The target is a 3-hydroxyacyl-CoA dehydrogenase NAD binding domain-containing protein from Bacteroidota.

Target sequence: MKRSIKKVAVVGSGIMGSGIACHFANIGVQVRLFDIVPRDLTDKEKAKGLSLEDKVVRNRLVNDSLQKALKSKPSPIYHKDFAKRITTGNLEDDLHLISDCDWVIEVVVERLDIKKSVFEQIEKYRKPSSLITSNTSGMPIQYMNEMPIQLRSRF

Starting minibinder sequence: SEEEALVEQLAREMGVSPEEVRRVVRRARRLGLPSAFSLALYIFFAIMAEELEEIARELARAGDPLAEAIAEERDLHREMAEYHVEERLRRARQ

Backbone model:
């Protein structure tokens, strides 16, 4: 069965996630890039009177990660205009937006507590027909219910 | 070294051993991938393709028809890794 991949969600914006986002942007795919909400303000944010409820603070981690990738040399993005294909969000406010994505790629840093919560939320919001790939499992999660129990226990 | 620091970071992000990352990095370097982000992209798709191949082989040995769907997923991940390599080589020639 051939798939049409027009929009991709990337969950986790470290080197791997930001690199994957730029790759899809380069080939003309729309990208939603997500990361966690920060738990603490920076000194600059405190000096500006910002709070943890401000959107600029809540999206700091994903936006800083994407900017670091876009400024790296050699650049992972082929043309600056392609970066417009990448939309950023956070896991608390915005993850529901994966409902229109054809492929969800999870590359959150290997912390078990974060991974379990993220998986539960991805399954809640993703459309049933979407592909899902995780850096902690080779199992394509969209086929888990069809997978023999013996193979499922490996995950 | 800077390469070892990158290997450790990618190993943490992938949840795999640093030795597995080094193997894939050596292959990627032979293919001419220079930046941390292009290495990370290649490593993700190449490692996922290898894991999907192992699953597909196990399903095929059991006679399970899901093996074909898993092999298609492997091919998609492998194509992503290969496209990235070809594109980087093409840009390096410009």
């Amino acid at each position: 069965m051939k798939r049409s991949i027009k929009k991709v969600a990337v969950v986790g914006s470290g080197i791997m996630g930001s690199g994957i986002a730029c790759h899809f942007a380069n080939i003309g795919v729309q990208v939603r890039l997500f990361d966690i909400v920060p738990r603490d303000l920076t000194d600059k944010e405190k000096a500006k009177g910002l709070s943890l409820e401000d959107k600029v603070v809540r999206n700091r981690l994903v936006n800083d990660s994407l900017q670091k990738a876009l400024k790296s040399k050699p650049s992972p993005i082929y043309h600056k205009d392609f970066a417009k294909r990448i939309t950023t969000g956070n896991l608390e406010d915005d993850l529901h937006l994966i409902s229109d994505c054809d492929w969800v790629i999870e590359v959150v840093v290997e912390r078990l507590d974060i991974k379990k919560s993220v998986f539960e939320q991805i399954e809640k919001y993703r459309k049933p027909s979407s592909l899902i790939t995780s850096n902690t499992s080779g199992m394509p999660i969209q086929y888990m219910n069809e997978m023999p129990i013996q193979l499922r226990s490996r995950f | 070294s800077e390469e070892e620091a990158l290997v450790e970071q990618l190993a943490r992000e992938m949840g795999v051993s640093p030795e597995e990352v080094r193997r894939v990095v050596r292959r990627a370097r032979r293919l001419g991938l220079p930046s941390a982000f292009s290495l990370a992209l290649y490593i993700f798709f190449a490692i996922m393709a290898e894991e999907l191949e192992e699953i597909a082989r196990e399903l095929a040995r059991a006679g399970d028809p899901l093996a074909e769907a898993i092999a298609e997923e492997r091919d998609l991940h492998r194509e992503m890794a290969e496209y990235h390599v070809e594109e980087r080589l093409r840009r390096a020639r410009q």

All structures here are computed, and the effect of each mutation is inferred from those predictions rather than measured.

In the first round, introducing p.Ser35Ile into the binder gives looser predicted binding. Ser35 lies in a binder loop against target Pro74, and with isoleucine there the complex cannot be modelled with confidence. A bulky, β-branched residue may suit this loop poorly, although no reliable contacts are available to test the idea. The starting sequence remains the working design.

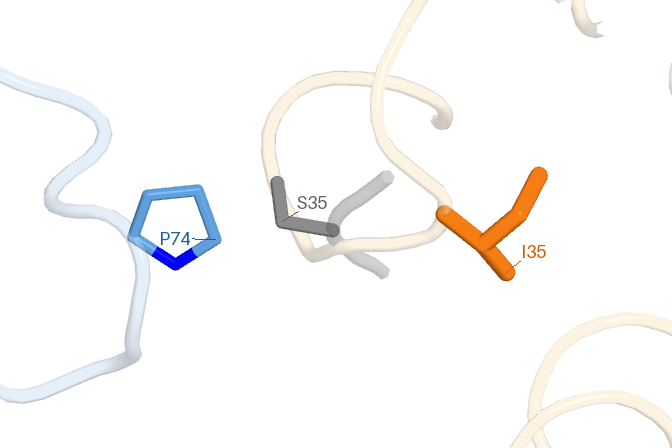
The p.Ser35Ile mutation beside target Pro74, with the old side chain in gray, the new one in orange and the target in blue. Each close-up shows one of several predicted models, with close polar atoms joined by dashes; some don't hold up in repeat predictions, and the text doesn't count them.

The binder with p.Glu13Thr and p.Asp64Met should bind about as avidly as the working design. In binder helix 1, Glu13 hydrogen bonds to the backbone of target Ile15 and Met16. Threonine gives up these bonds but still rests against Met16 and keeps the main-chain hydrogen bond to target Asn135. In a binder loop, Met64 settles against target Pro148, which the aspartate only grazes. The mutations may offset each other or may both matter little, and neither is kept.

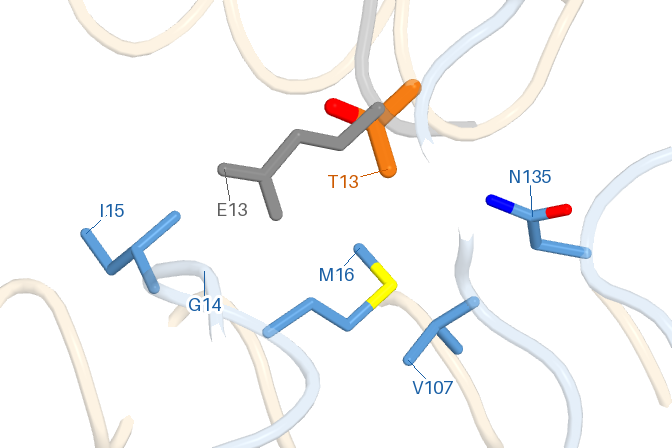
The p.Glu13Thr mutation with target Gly14, Ile15, Met16, Val107 and Asn135.

The next round examines p.Glu72Arg, which is predicted to reduce binding. Glu72, in binder helix 4, makes only glancing contact with target Met1, and the arginine variant has no dependable placement on the target. Reversing the charge could disturb local electrostatics, but so marginal a contact does not explain the result. Glu72 stays.

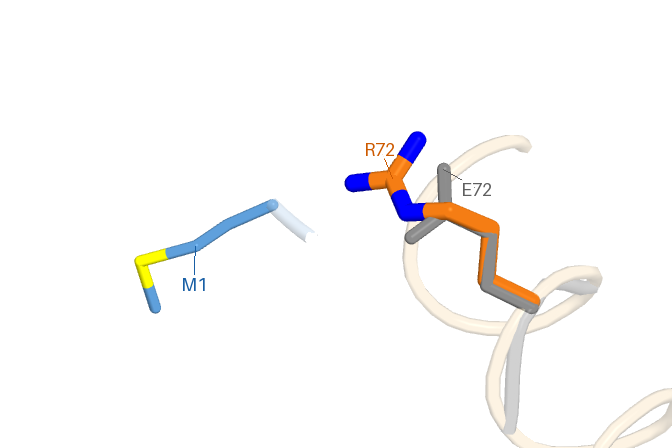
The p.Glu72Arg mutation near target Met1.

If we introduce p.Leu41Val, the prediction is tighter binding. Leu41, in binder helix 3, lies against Ile20 and His23 of a target helix. Valine keeps both partners and adds target Gly19, while binder Met48 gains contact with target Asn135. Because glycine leaves the target helix flat at this point, a shorter hydrophobic side chain plausibly lets the helices fit together more closely. This variant becomes the working design.

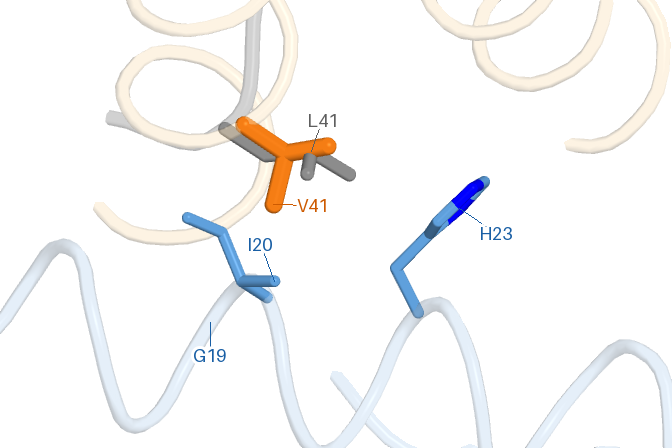
The p.Leu41Val mutation with target Gly19, Ile20 and His23.

With p.Glu79Gly, the binder is expected to hold the target about as well as the working design does. Glu79 in binder helix 4 only brushes target Met1, and glycine has no persistent partner. Elsewhere, binder Ile70 loses contact with target Pro140, and binder Glu73 loses its hydrogen bond to target Gln142, apparently at little cost. The mutation is not carried forward.

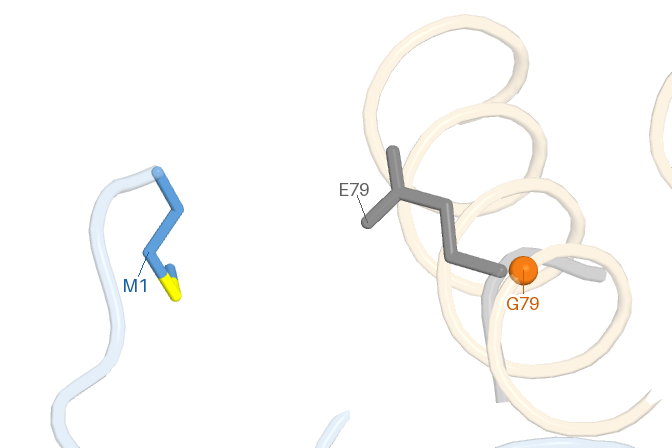
The p.Glu79Gly mutation near target Met1.

For p.Glu87Leu together with p.Arg88Glu, the prediction is greatly enhanced binding. Both positions lie in binder helix 4 and touch target Tyr78 before and after the change. Glu88 now also hydrogen bonds to that tyrosine, and binder Arg91 gains hydrogen bonds to the backbone of target Ser75 and Ile77, although binder Ile55 loses target Met147.

A carboxylate is a good acceptor for a tyrosine hydroxyl, and removing the positive charge at 88 may help the nearby Arg91 settle onto the target loop. This round cannot divide the credit between the mutations, and both enter the working design.

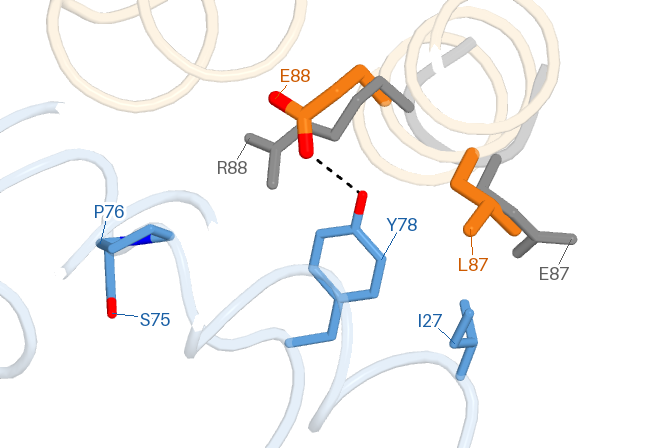
The p.Glu87Leu and p.Arg88Glu mutations with target Ile27, Ser75, Pro76 and Tyr78.

Introducing p.Phe44Ile with p.Glu72Ala leads to far looser predicted binding. From binder helix 3, Phe44 reaches into a largely hydrophobic pocket formed by target Met16, Ile20, Ile105, Val107, Thr133 and Asn135, whereas binder Glu72 hardly meets target Met1. The variant yields no trustworthy model of the complex. Isoleucine is hydrophobic too, but probably lacks the reach and flat surface needed to fill the space of the ring. Neither mutation is retained.

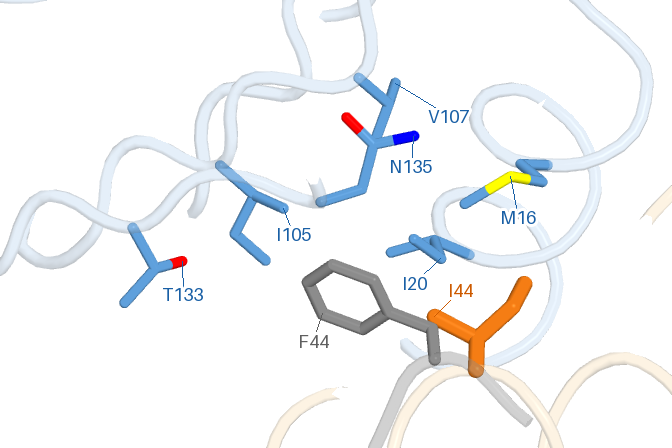
The p.Phe44Ile mutation among target Met16, Ile20, Ile105, Val107, Thr133 and Asn135.

A binder pairing p.Phe44Ile with p.Leu59Ala should bind far less avidly than the working design. Again its position on the target is uncertain. Leu59, further along binder helix 3, covers target Met147, Pro148 and Leu151, a nonpolar patch that alanine is probably too short to span. Although p.Phe44Ile is not tested alone, its presence in both large declines points to the missing ring as a common cause. The working design is unchanged.

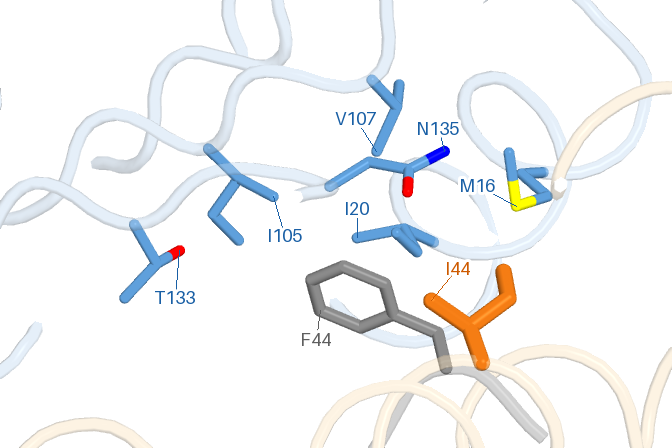
Binder position 44 carrying p.Phe44Ile, with target Met16, Ile20, Ile105, Val107, Thr133 and Asn135.

The following round combines p.Val41Leu and p.Glu54Gln, and predicted binding falls sharply. Restoring leucine removes the contact with target Gly19, while the neutral Gln54, also in binder helix 3, gives up a salt bridge and scarcely reaches target Arg154. Binder Met14, Phe44 and Leu66 also lose target Asn135, Thr133 and Met147, respectively. The result agrees with the earlier preference for valine at 41, and the lost charge pair may add to the cost. Val41 and Glu54 both stay.

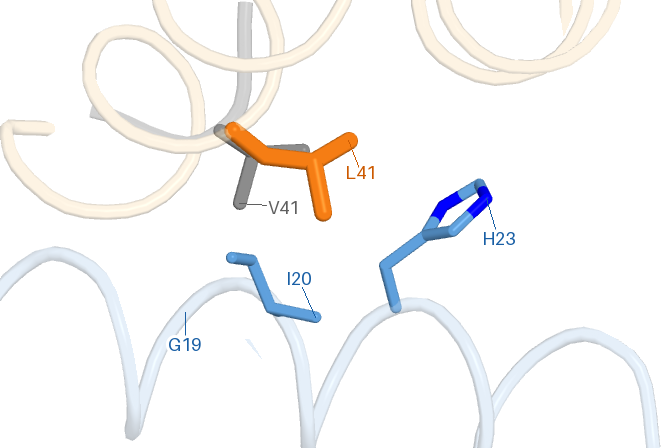
The p.Val41Leu mutation with target Gly19, Ile20 and His23.

If p.Phe44Trp and p.Phe45Leu are introduced together, much looser binding is expected. Trp44 still meets target Met16, Ile20 and Ile105 and adds Trp103, but no longer reaches Val107, Thr133 or Asn135. Leu45 keeps none of the aromatic packing that Phe45 makes with target Phe24 and Trp103, and binder His77 loses both its hydrogen bond to target Thr133 and its packing there. The indole may be too large to sit as the phenyl ring does, and the leucine too small for its own site. The pair is discarded.

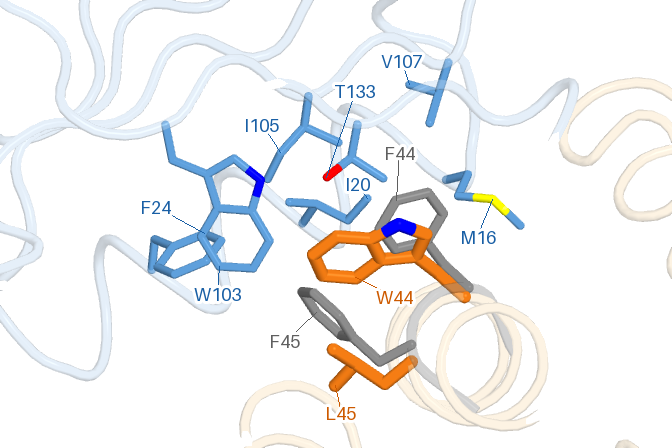
The p.Phe44Trp and p.Phe45Leu mutations with target Met16, Ile20, Phe24, Trp103, Ile105, Val107 and Thr133.

The binder carrying p.His77Ser and p.Leu87Ser is predicted to bind less avidly than the working design. His77, in binder helix 4, lies against Trp103 and Thr133 on the target's strands and hydrogen bonds to the threonine. Serine, although polar, makes no lasting contact from this position, presumably because it is too short. Ser87 still touches target Tyr78, so the histidine is the likelier source of the decline, though it is not isolated. Neither mutation is adopted.

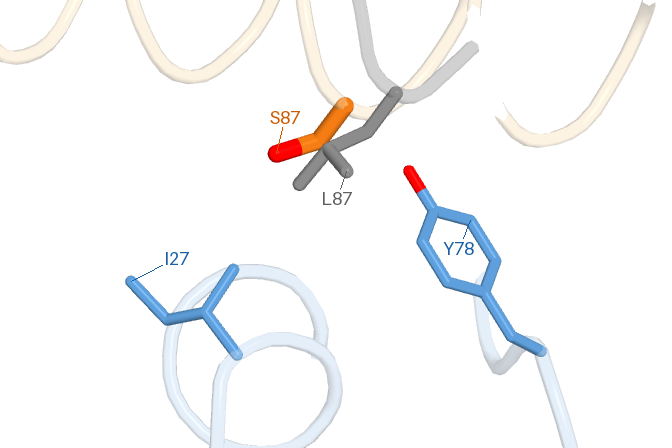
The p.Leu87Ser mutation with target Ile27 and Tyr78.

Turning to p.Phe37Ile, we find essentially no predicted effect on binding. Phe37, early in binder helix 3, spreads over target Ile15, Gly19, Ala69, Ser72 and Pro76. Isoleucine loses the glycine and serine but keeps Ile15, Ala69 and Pro76, which suggests that covering these nonpolar side chains matters more here than having an aromatic ring. The working design keeps Phe37.

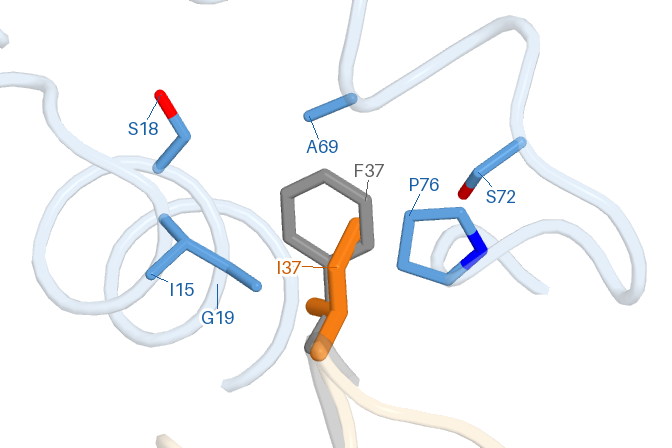
The p.Phe37Ile mutation with target Ile15, Ser18, Gly19, Ala69, Ser72 and Pro76.

When we introduce p.Glu88Phe and p.Arg91Thr, the modelled binding becomes far looser. Both new side chains still lie against target Tyr78. However, phenylalanine cannot reproduce the hydrogen bond from binder Glu88 to that residue, and threonine lacks the bonds that the long Arg91 makes to the backbone of target Ser75 and Ile77. Binder Glu13 also loses its hold on target Gly14 and Ile15. Packing alone seems a poor substitute for polar contacts along the Tyr78 loop, and the mutations are dropped.

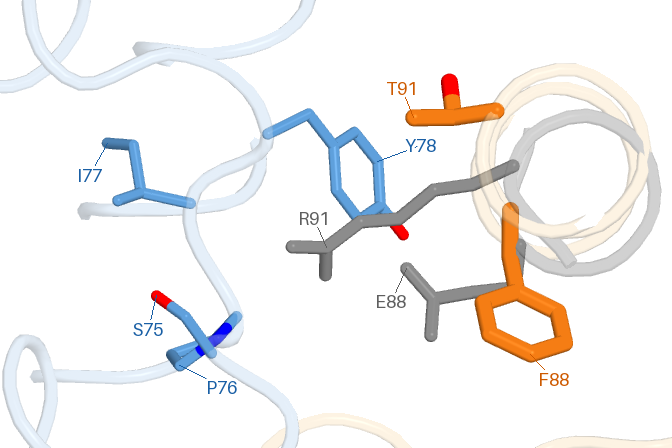
The p.Glu88Phe and p.Arg91Thr mutations with target Ser75, Pro76, Ile77 and Tyr78.

The variant with p.Glu13Val and p.Ile70Val should bind much less avidly than the working design. Binder Glu13 engages target Gly14, Ile15, Met16 and Asn135, and Ile70 in binder helix 4 rests on target Pro140. Neither valine finds a stable partner, and the binder shifts on the target, losing among other contacts the hydrogen bond from its Glu51 to the backbone of target Gly138. Threonine at 13 appears tolerated in an earlier pairing, so the cause may be a wholly nonpolar residue there, the shorter side chain at 70, or both. Neither is kept.

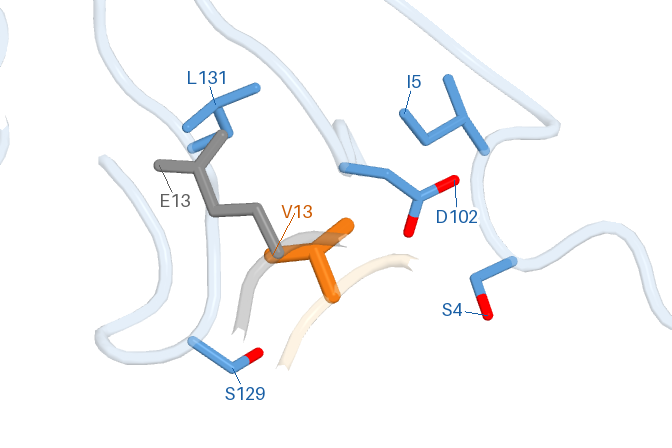
The p.Glu13Val mutation, with the old binder laid onto the new pose and target Ser4, Ile5, Asp102, Ser129 and Leu131 drawn.

The next round pairs p.Ile43Val with p.Leu87Gly, and the prediction is enhanced binding. In binder helix 3, Val43 gives up the contact that isoleucine makes with target Met16, and in helix 4, Gly87 only skims target Tyr78. Elsewhere, binder Phe45 and Met80 gain target His23 and binder Ile55 gains target Gly138, while helix 1 loses contacts with target Gly14 and Ile15.

The mutated residues' own contacts do not explain the gain, though smaller side chains may let the binder reseat slightly. The result does suggest that a large side chain at 87 is dispensable. Both mutations join the working design.

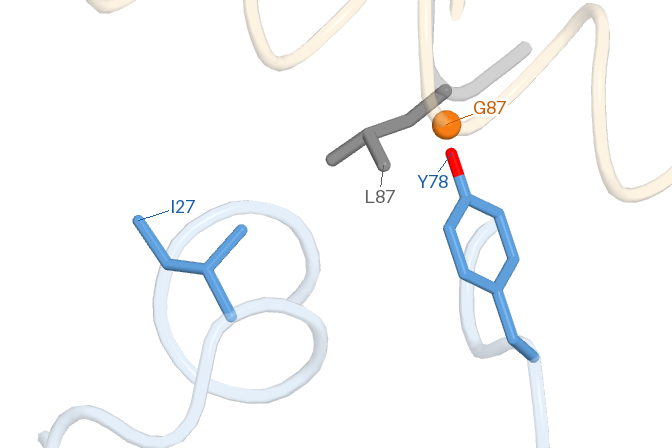
The p.Leu87Gly mutation with target Ile27 and Tyr78.

If we introduce p.Phe45Leu with p.Met80Tyr, we can expect looser binding. Binder Phe45 sits against target His23, Phe24 and Trp103, whereas leucine retains only a faint contact with His23. Tyr80, in binder helix 4, keeps the methionine's contacts with target Phe24 and Trp103, adds Ile5 and Ile27, and exchanges packing against His23 for a backbone hydrogen bond. Its broader footprint may fail to make up for the lost ring at 45, or tyrosine may carry a cost of its own. Phe45 and Met80 remain.

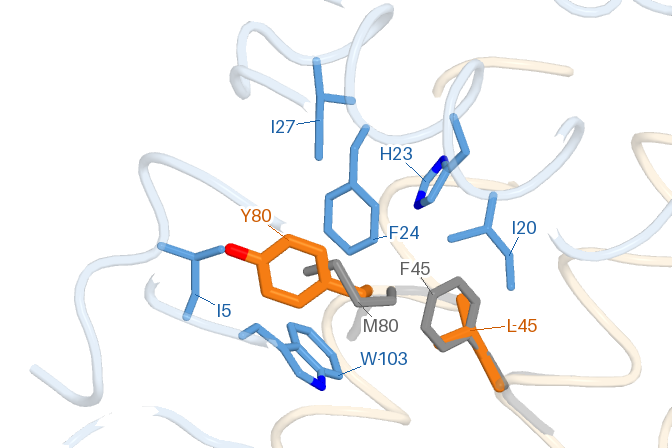
The p.Phe45Leu and p.Met80Tyr mutations with target Ile5, Ile20, His23, Phe24, Ile27 and Trp103.

The binder with p.Gln9Thr and p.Glu88Gly is predicted to bind far less avidly than the working design. Gln9 in binder helix 1 has only a marginal contact with target Ile15, which threonine loses. Gly88 preserves the main-chain hydrogen bond to target Tyr78 but forfeits the side-chain bond and packing, and binder Arg91 trades its bond to the backbone of target Ser75 for one to that of Tyr78. Removal of the glutamate is the more plausible cause, perhaps compounded by consecutive glycines at 87 and 88 loosening the helix. Neither mutation is carried forward.

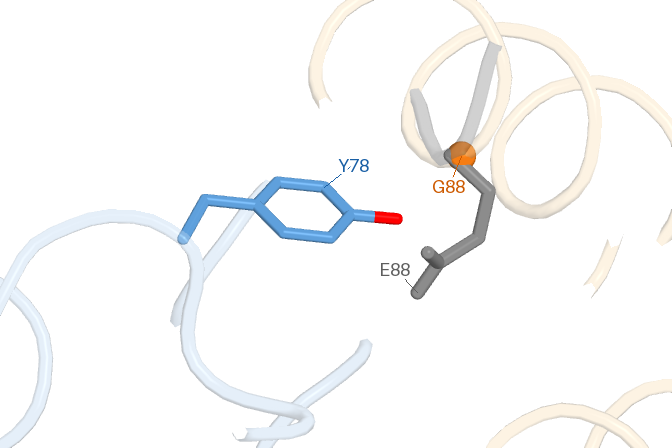
The p.Glu88Gly mutation beside target Tyr78.

The best design overall is therefore the working design carrying p.Leu41Val, p.Ile43Val, p.Glu87Gly and p.Arg88Glu relative to the start. Its interface is modelled with confidence, and its predicted binding is far better than that of the starting binder.

Final sequence: SEEEALVEQLAREMGVSPEEVRRVVRRARRLGLPSAFSLAVYVFFAIMAEELEEIARELARAGDPLAEAIAEERDLHREMAEYHVEGELRRARQ

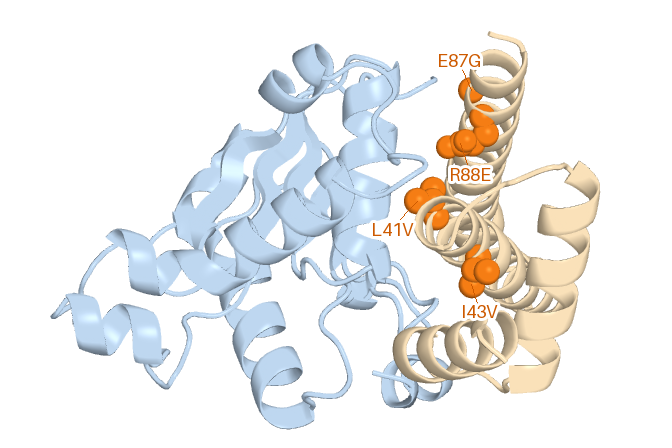
The whole final complex, with the target in pale blue, the binder in pale orange and the side chains that differ from the start as orange spheres.

Taken together, the predictions favor a binder whose helix 3 presents hydrophobic side chains of closely matched size. The clearest case, supported by a single mutation, is the compact Val41 against target Gly19, Ile20 and His23. Paired mutations point to Phe44 for the pocket between target Met16, Ile20 and the neighboring strands, and to Phe45 against target Phe24 and Trp103. Binder position 37 accepts either phenylalanine or isoleucine, and small residues at 43 and 87 are favored in combination.

Around this core, the predictions favor polar side chains that reach specific partners: binder Glu88 to target Tyr78, binder Arg91 to the backbone of the same loop, binder His77 to target Thr133, and acidic residues near target Arg154. Binder Glu13, Leu59 and Ile70 are also best retained, although the evidence for all of these positions comes from combined mutations. The changes to avoid are those seen in the variants with weaker predicted binding: isoleucine or tryptophan at 44, leucine at 41 or 45, isoleucine at 35, arginine at 72, and any substitution that removes the side-chain hydrogen bonds at 77, 88 or 91.